# Shaping an antibody against a DUF4279 protein

A loop leucine, flanked by aspartate and isoleucine, marks the site on the target, a DUF4279 domain-containing protein from Archangiaceae. The binder is an antibody Fv. Every structure and outcome here is computed, with nothing measured in a lab.

Target: MNRRFLYCVLQGPAFSPALAAERTGLVLVDANEPGDVPPSGRYAGKALAEGSALLVLLDDDLIPGGSVLEPLRELKSALPSLRALGATQVTLSLVVAWTGDCHFSLSPGELAEIAALGLPLEVSCHPAAT

Starting binder: VH: EVQLVQSGAEVKKPGASVKVSCKASGYTFTDFVIHWVRQAPGQGLEWIGGIYPGSGNAKYRQKFQGRVTMTADTSTSTVYMELSSLRSEDTAVYYCARLLIYKTLRKIIFYFDVWGQGTLVTVSS VL: DVQVTQSPSSLSASVGDRVTITCRSSQSPLFRYYKNNPSWYLHKPGKAPQLLIYEASTRASGVPDRFSGSGSGTDFTLTISSLQPEDFATYYCMQLHDGVFTFGQGTKVEIK

Predicted complex (target, then binder):
Amino acid sequence: MNRRFLYCVLQGPAFSPALAAERTGLVLVDANEPGDVPPSGRYAGKALAEGSALLVLLDDDLIPGGSVLEPLRELKSALPSLRALGATQVTLSLVVAWTGDCHFSLSPGELAEIAALGLPLEVSCHPAAT
Amino acid sequence: EVQLVQSGAEVKKPGASVKVSCKASGYTFTDFVIHWVRQAPGQGLEWIGGIYPGSGNAKYRQKFQGRVTMTADTSTSTVYMELSSLRSEDTAVYYCARLLIYKTLRKIIFYFDVWGQGTLVTVSS
Amino acid sequence: DVQVTQSPSSLSASVGDRVTITCRSSQSPLFRYYKNNPSWYLHKPGKAPQLLIYEASTRASGVPDRFSGSGSGTDFTLTISSLQPEDFATYYCMQLHDGVFTFGQGTKVEIK
């Protein structure tokens, strides 16, 4: 019923998602390079001050019922490389798409892994389309 | 022990429909996708589609779109595959299989770890 | 469309022989930007398919050491180092591309 999406948001003035993907083999999506000029949106026509990308830890639409623990451990291993590649702002985002109430739980082990990352966690809940 | 047990053999006439069941046991039914694979006589394995019992969502190979329906009954831990407008080419052994699929931050890993025993569906005049 | 081709389509071999089967796809398999590697199955008439290898080279639980897998990109290989009587079967690789599972056409290993 509820679908979970867990992302790591990576940003920095020197952060190149293309270089980071090449160096680390990580799959980065929704990527922008520093200096990109977007064709639309809030910054349309203006060179972006920072590079940015998403690193998808969990996506129930892609693979339903996935574990949270292993992606968090993998992120922990990758963070030093990403920071060295210019990711100076790093945030976890948990999005829950729900069809009744927004319910989710994190075990004590999951909470410990999240805390060990030293990252802000943002949580948002959205009604799911039928 | 994880098991998938399928319904018995079926004989059908062209134009009819067949509904094959696959009962799961030994694991949390709603946590894994169940897929269907068939083998026609003298042919290789052919993927048909799969269903996630946790949501009831199904995806089908385009070739079967419009003729196949997959459903799940969580109260009996059973998946069903219904194939309509049967042709002689649909004569095959039909297998259900549990998909193990997960991703890392770099790749997707997948395999069918447990298979049902197979259900022979014969379509003849 | 991704095509998955095994080579050879069939072979004759004796117990004790080394057997090599290749699996080639027309393009590197991707699903939502993620690379993936094939799995290998053994299939005997009247029996369900049996998982042998996943992630190109990882043996499934209970699979003997004589089975090994290798390769990357579009080219993968299953090797049976010393063929046993129970290994005469049809072998399939399987790949995932854009949400579609595609089996190779199969390689039948027959007794010589």
């Amino acid at each position: 019923m509820n679908r979970r999406f867990l992302y790591c948001v990576l940003q920095g003035p020197a952060f190149s998602p293309a270089l980071a993907a090449e160096r680390t083999g990580l799959v980065l999506v929704d990527a922008n390079e520093p200096g990109d000029v977007p064709p639309s949106g809030r910054y349309a026509g203006k060179a972006l001050a920072e590079g940015s990308a998403l690193l998808v830890l969990l996506d129930d639409d892609l693979i339903p019922g996935g574990s949270v623990l292993e992606p968090l451990r993998e992120l922990k291993s990758a963070l030093p490389s990403l920071r060295a590649l210019g990711a100076t702002q790093v945030t976890l985002s948990l999005v829950v798409a729900w069809t009744g109430d927004c319910h989710f739980s994190l075990s004590p082990g999951e909470l410990a892994e999240i805390a060990a990352l030293g990252l802000p966690l943002e949580v948002s809940c959205h009604p799911a389309a039928t | 022990e994880v098991q998938l047990v399928q319904s018995g053999a079926e004989v059908k006439k062209p134009g009819a429909s067949v509904k094959v069941s696959c009962k799961a046991s030994g694991y949390t039914f709603t946590d894994f996708v169940i897929h269907w694979v068939r083998q026609a006589p003298g042919q290789g394995l052919e993927w048909i589609g799969g269903i996630y019992p946790g949501s009831g969502n199904a995806k089908y190979r385009q070739k079967f779109q419009g003729r196949v329906t997959m459903t799940a009954d969580t109260s009996t831990s059973t998946v069903y595959m219904e194939l309509s407008s049967l042709r002689s080419e649909d004569t095959a052994v039909y297998y259900c299989a549990r998909l193990l699929i997960y991703k890392t931050l770099r790749k997707i890993i997948f395999y069918f770890d447990v298979w049902g025993q197979g259900t022979l569906v014969t379509v003849s005049s | 469309d991704v095509q998955v081709t095994q080579s050879p389509s069939s072979l004759s071999a004796s117990v004790g022989d080394r057997v090599t089967i290749t699996c080639r796809s027309s393009q590197s398999p991707l699903f939502r930007y993620y690379k993936n590697n094939p799995s290998w199955y053994l299939h005997k008439p009247g029996k369900a398919p049996q998982l042998l290898i996943y992630e190109a080279s990882t043996r499934a639980s209970g699979v003997p050491d004589r089975f090994s897998g290798s390769g990357s990109g579009t080219d993968f290989t299953l090797t049976i180092s010393s063929l046993q009587p129970e290994d005469f079967a049809t072998y399939y690789c399987m790949q995932l591309h854009d949400g579609v599972f595609t089996f190779g056409q199969g390689t039948k290993v027959e007794i010589k």

Numbering is sequential along each chain. Binder residues are marked heavy or light; unmarked residues are the target's. Each trial changes the template, the best design so far.

## Trial 1

Consider light Tyr34→Arg and light Phe101→Trp. The tyrosine rests on Val27 and Leu62; the phenylalanine has no stable contact. Is binding raised, lowered or preserved?

Prediction: Raised, and both changes are kept. The pose shifts, the arginine makes no lasting contact, and the tryptophan meets Leu62. Its larger ring may help, as may new heavy-chain packing on Ile63 and Pro64.

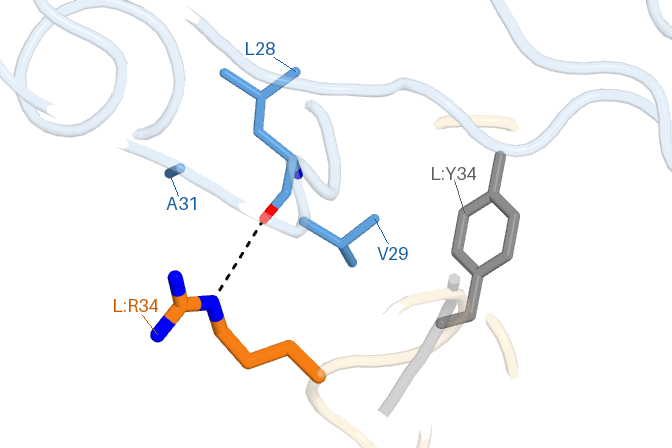
Light Tyr34→Arg near Leu28, Val29 and Ala31, with the old binder overlaid on the new pose (old side chain gray, new orange, target blue). These views use one predicted model apiece and draw its polar contacts as dashes; the description keeps to bonds found in a majority of the models.

## Trial 2

Heavy Ile101 touches Ile63; light Lys35 has no steady partner. Does heavy Ile101→Val with light Lys35→Arg bind more tightly or more loosely than the template?

Prediction: More tightly, and both carry forward. The valine touches Leu62 and Ile63, while the arginine remains unengaged. The smaller branched side chain may fit this loop better.

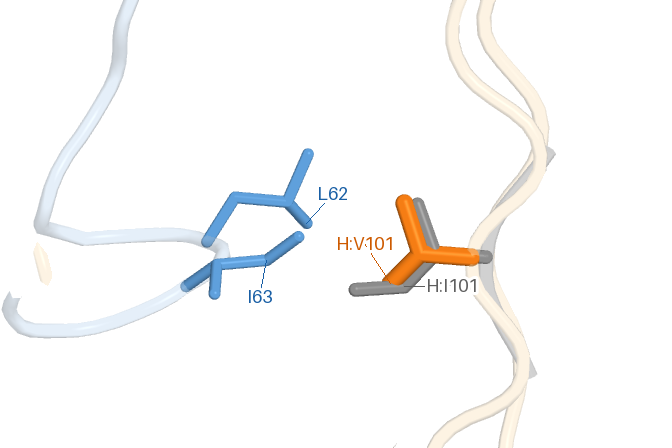
Heavy Ile101→Val beside Leu62 and Ile63.

## Trial 3

Could heavy Thr104→Asn, light Arg32→Tyr and light Tyr33→His boost affinity? The threonine grazes Glu74, the arginine grazes Tyr7 and Val29, and light Tyr33 packs against and hydrogen-bonds to Asp59.

Prediction: No, they likely reduce it. The asparagine still grazes Glu74, and the new tyrosine meets Tyr7, Leu54 and Val95. The histidine only brushes Val29, so losing the Asp59 bond is a plausible cost.

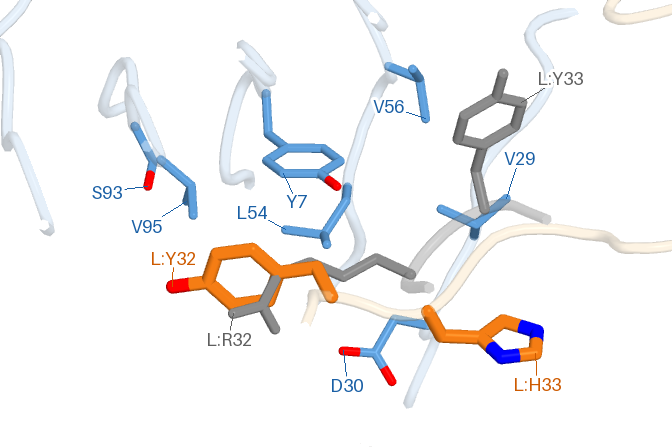
Light Arg32→Tyr and light Tyr33→His among Tyr7, Val29, Leu54 and Val95.

## Trial 4

Consider heavy Leu99→Met and light Phe31→Tyr. The leucine brushes Leu62, the phenylalanine Arg3 and Phe5. Does binding rise, fall or hold?

Prediction: It falls. Methionine settles against Leu62, but the tyrosine has no stable contact and heavy Val101 loses Ile63. Disturbed loop packing may outweigh the gain.

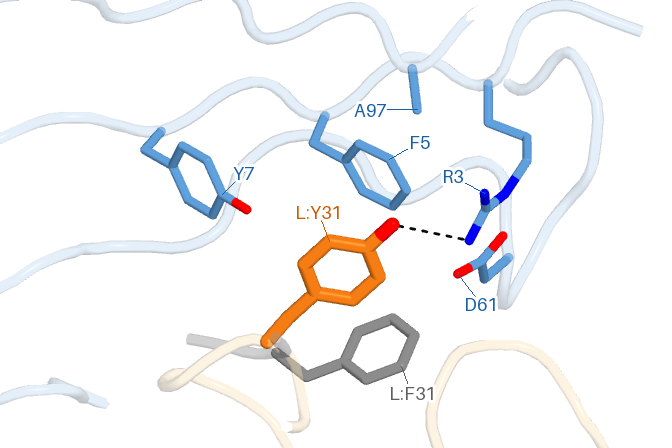
Light Phe31→Tyr near Arg3, Phe5 and Tyr7.

## Trial 5

Heavy Lys103 touches Val56 and hydrogen-bonds to its backbone. Light Phe31 grazes Arg3 and Phe5, and light Arg32 grazes Tyr7 and Val29. Do heavy Lys103→Tyr, light Phe31→Lys and light Arg32→Leu tighten or loosen binding?

Prediction: They loosen it greatly. The tyrosine lies along Val56 through Asp59 and Leu62, the new lysine finds no partner, and the leucine meets Phe5. Extra packing may not repay the lost backbone bond.

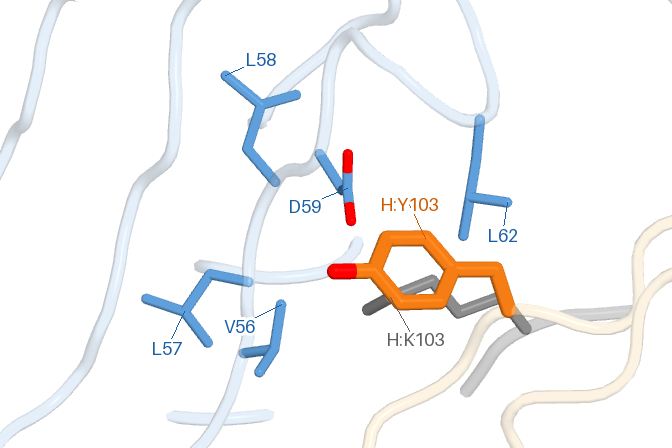
Heavy Lys103→Tyr with Val56 through Asp59 and Leu62.

## Trial 6

Could heavy Ser55→Asn, heavy Leu105→Ser and light Arg34→Tyr strengthen binding? Heavy Ser55 bonds to Pro64's backbone and touches Gly65. The leucine contacts Leu26, Glu74 and Leu75 and pairs backbones with Val27; the arginine is unengaged.

Prediction: No, binding likely stays level, and the template stands. In a shifted pose, the new serine only skims the target. The asparagine bonds to the Pro64 and Gly65 backbones and the tyrosine to Asp30 and Asp59, perhaps compensating.

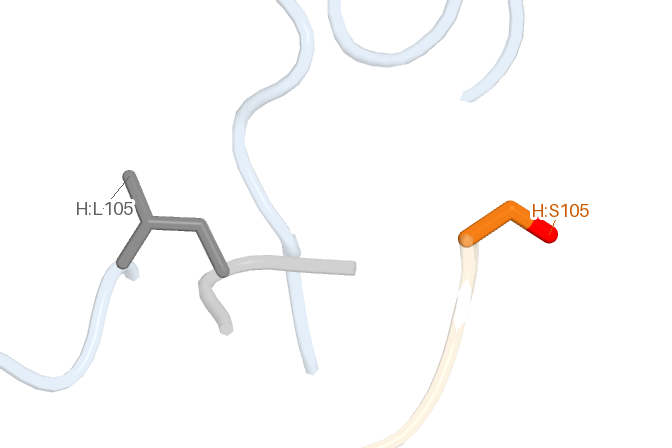
Heavy Leu105→Ser, with the old binder overlaid on the new pose and no target residue near enough to draw.

## Trial 7

Consider heavy Phe110→Leu and light Phe31→Arg. The first ring presses on Leu62; the second brushes Arg3 and Phe5. Is binding raised, lowered or preserved?

Prediction: Sharply lowered. The leucine still meets Leu62, and the arginine has no steady contact. An aromatic ring may cover Leu62 better, though the contacts hardly explain so large a drop.

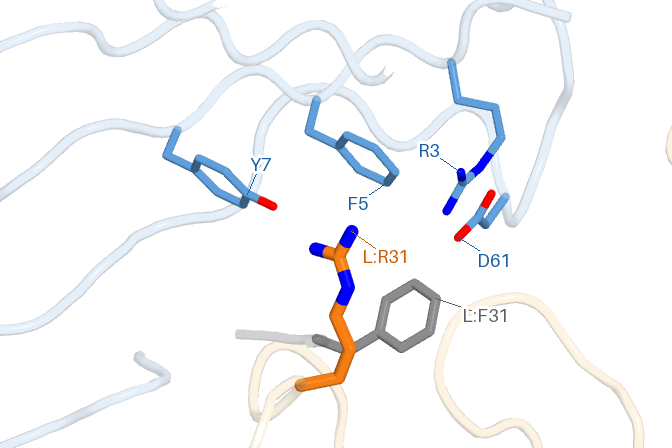
Light Phe31→Arg near Arg3, Phe5, Tyr7 and Asp61.

## Trial 8

Heavy Val101 sits against Leu62 and Ile63; light Leu96 grazes Asp61 and Leu62. Does heavy Val101→Leu with light Leu96→Gly bind more tightly or more loosely?

Prediction: Far more loosely. The new leucine keeps both partners, the glycine has none, and the pose shifts, parting heavy Val33 and heavy Tyr52 from Ile63. Either change could spoil the fit around the loop.

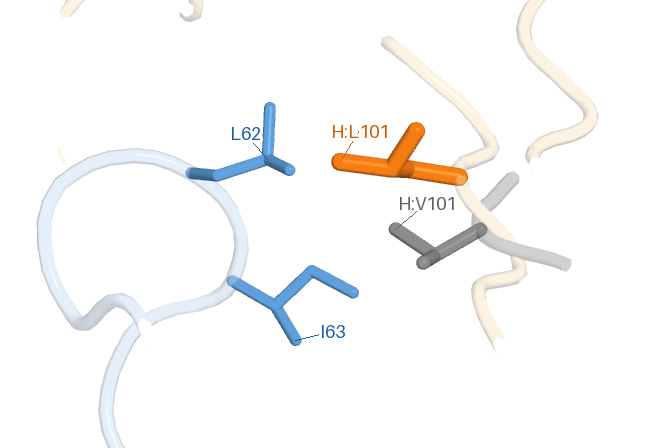
Heavy Val101→Leu beside Leu62 and Ile63.

## Trial 9

Could heavy Arg106→Ser and light Phe31→Arg boost affinity? Heavy Arg106 bonds to Thr24's backbone and lies on Gly25 and Leu26; the phenylalanine skims Arg3 and Phe5.

Prediction: No, it likely stays level, so neither is kept. The serine only brushes Thr24 through Val27, and the new arginine is unengaged. Tolerance of light Phe31→Arg here suggests that heavy Phe110→Leu drove the loss in trial 7.

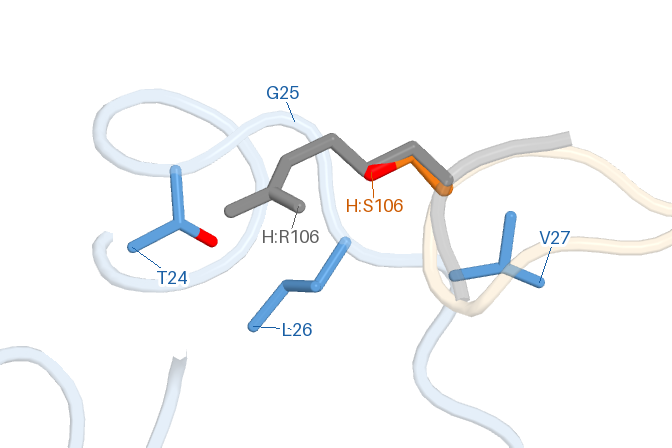
Heavy Arg106→Ser beside Thr24 through Val27.

## Trial 10

Consider heavy Arg106→Ser with light Asp98→Lys. The arginine contacts Thr24 through Leu26; the aspartate grazes Arg3 and Asp61. Does binding rise, fall or hold?

Prediction: It holds, and the template stays. The serine bonds to Gly25's backbone, and the lysine brushes Asp61. A long, charged side chain again seems dispensable at heavy 106.

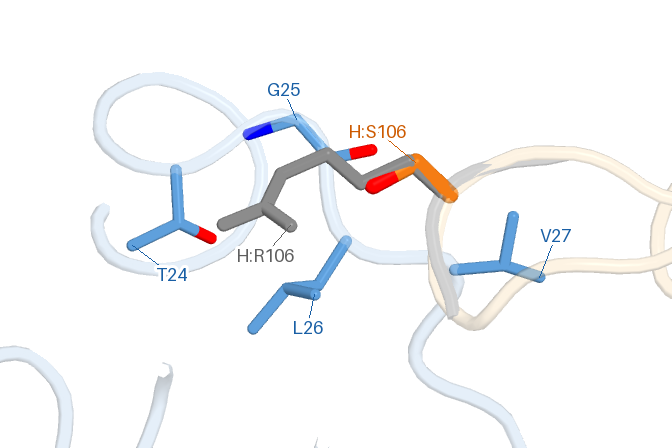
Heavy Arg106→Ser with Thr24, Gly25, Leu26 and Val27.

## Trial 11

Heavy Ser55 and heavy Asn57 both contact Pro64 and Gly65; light Arg32 skims Tyr7 and Val29. Do heavy Ser55→Asn, heavy Asn57→Phe and light Arg32→Leu tighten or loosen binding?

Prediction: They tighten it, and all join the template. The new asparagine bonds to the Pro64 and Gly65 backbones, the phenylalanine covers those residues and Met1, and the leucine meets Phe5. Light Phe31 now reaches Val95 and His126. Broader nonpolar packing probably helps, though no change is isolated.

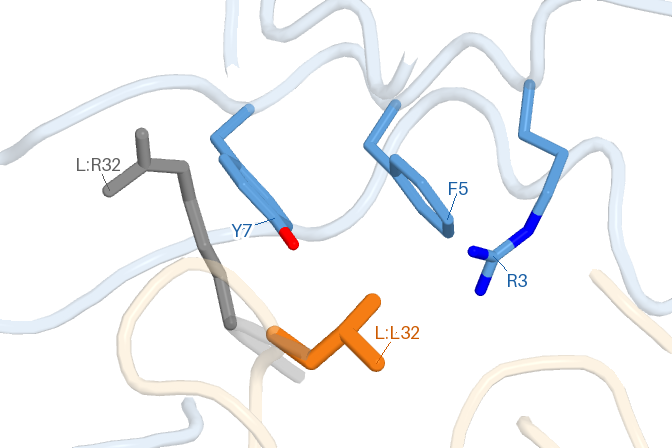
Light Arg32→Leu near Arg3, Phe5 and Tyr7, with the old binder overlaid on the new pose.

## Trial 12

Could heavy Lys103→Ile and heavy Phe110→Ile improve binding? The lysine bonds to Val56's backbone, and the phenylalanine rests on Leu62.

Prediction: No, they likely weaken it severely. Both isoleucines touch Leu62, and heavy Ile103 meets Val56, but its side chain cannot hydrogen-bond. The lost bond, the lost ring or both may be responsible.

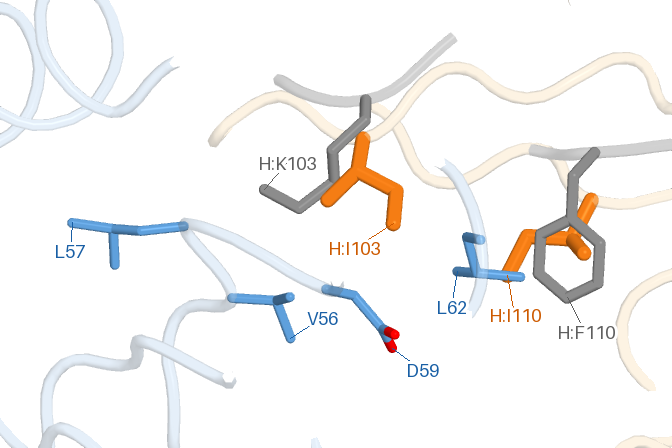
Heavy Lys103→Ile and heavy Phe110→Ile near Val56, Leu57, Asp59 and Leu62.

## Trial 13

Consider heavy Phe57→Thr and light Arg35→Lys. The ring covers Met1, Pro64 and Gly65; the arginine now forms salt bridges with Asp59 and Asp61, close to like-charged Arg3. Is binding raised, lowered or preserved?

Prediction: Preserved, with neither change adopted. Threonine retains Met1 and Pro64, and lysine retains the Asp59 bridge. Less repulsion from Arg3 may offset the lost contacts.

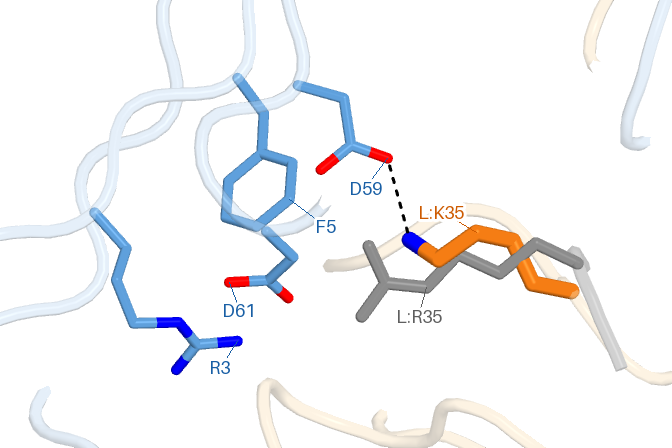
Light Arg35→Lys among Arg3, Phe5, Asp59 and Asp61.

## Trial 14

Heavy Phe57 covers Met1, Pro64 and Gly65; heavy Leu105 contacts Leu26, Val27, Glu74 and Leu75; light Leu96 touches Asp61. With heavy Phe57→Ser, heavy Leu105→Trp and light Leu96→Phe, is binding tighter or looser?

Prediction: Much looser. The serine keeps only Pro64, the new phenylalanine adds Leu62, and the tryptophan moves to Ala18. Added bulk may force the accompanying pose shift, which pulls heavy Val101 off Leu62 and Ile63.

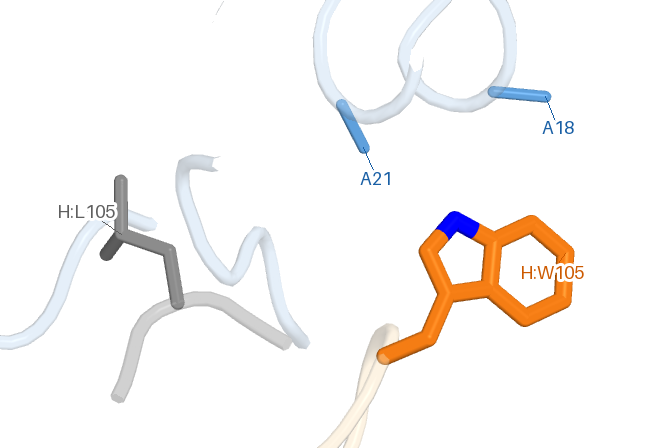
Heavy Leu105→Trp near Ala18 and Ala21, with the old binder overlaid on the new pose.

## Trial 15

Could heavy Lys103→Tyr and light Leu32→Arg boost affinity? The lysine bonds to Val56's backbone, and the leucine rests on Phe5.

Prediction: No, they likely reduce it. The tyrosine bonds to the Leu58 and Asp59 backbones, and the arginine forms a salt bridge with Asp30. These gains may not replace the Val56 bond, the Phe5 contact and heavy Val101's packing against Leu62.

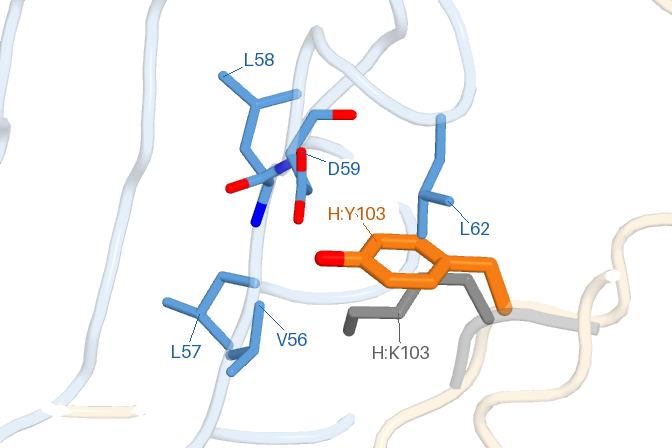
Heavy Lys103→Tyr along Val56 through Asp59 and Leu62.

## What the target wants

The best design comes from trial 11 and is predicted to bind far better than the start. It carries heavy Ser55→Asn, heavy Asn57→Phe, heavy Ile101→Val, light Arg32→Leu, light Tyr34→Arg, light Lys35→Arg and light Phe101→Trp.

Final binder: VH: EVQLVQSGAEVKKPGASVKVSCKASGYTFTDFVIHWVRQAPGQGLEWIGGIYPGNGFAKYRQKFQGRVTMTADTSTSTVYMELSSLRSEDTAVYYCARLLVYKTLRKIIFYFDVWGQGTLVTVSS VL: DVQVTQSPSSLSASVGDRVTITCRSSQSPLFLYRRNNPSWYLHKPGKAPQLLIYEASTRASGVPDRFSGSGSGTDFTLTISSLQPEDFATYYCMQLHDGVWTFGQGTKVEIK

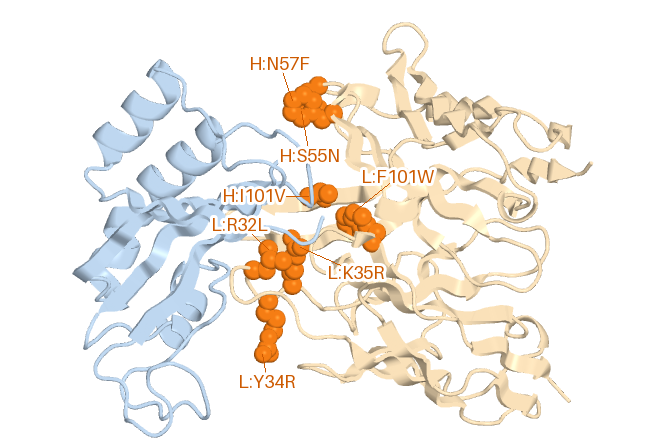
The final complex, with the target pale blue, the binder pale orange and side chains that differ from the start as orange spheres.

The predictions favor enclosing Leu62, Ile63 and Pro64 with a compact valine at heavy 101 and aromatic rings at heavy 52, heavy 110 and light 101. They also favor hydrogen bonds from heavy Lys103 to Val56's backbone and from light Tyr33 to Asp59, plus nonpolar packing by light Phe31 and light Leu32 on the target's strands. Heavy 106 appears to tolerate serine, and heavy 57 threonine.

Changes always came in groups, so these assignments remain inferences. On that footing, the predictions favor avoiding replacements of heavy Lys103 or heavy Phe110, a bulky ring at heavy 105, and changes that gain contacts elsewhere while loosening the hold on Leu62 and Ile63.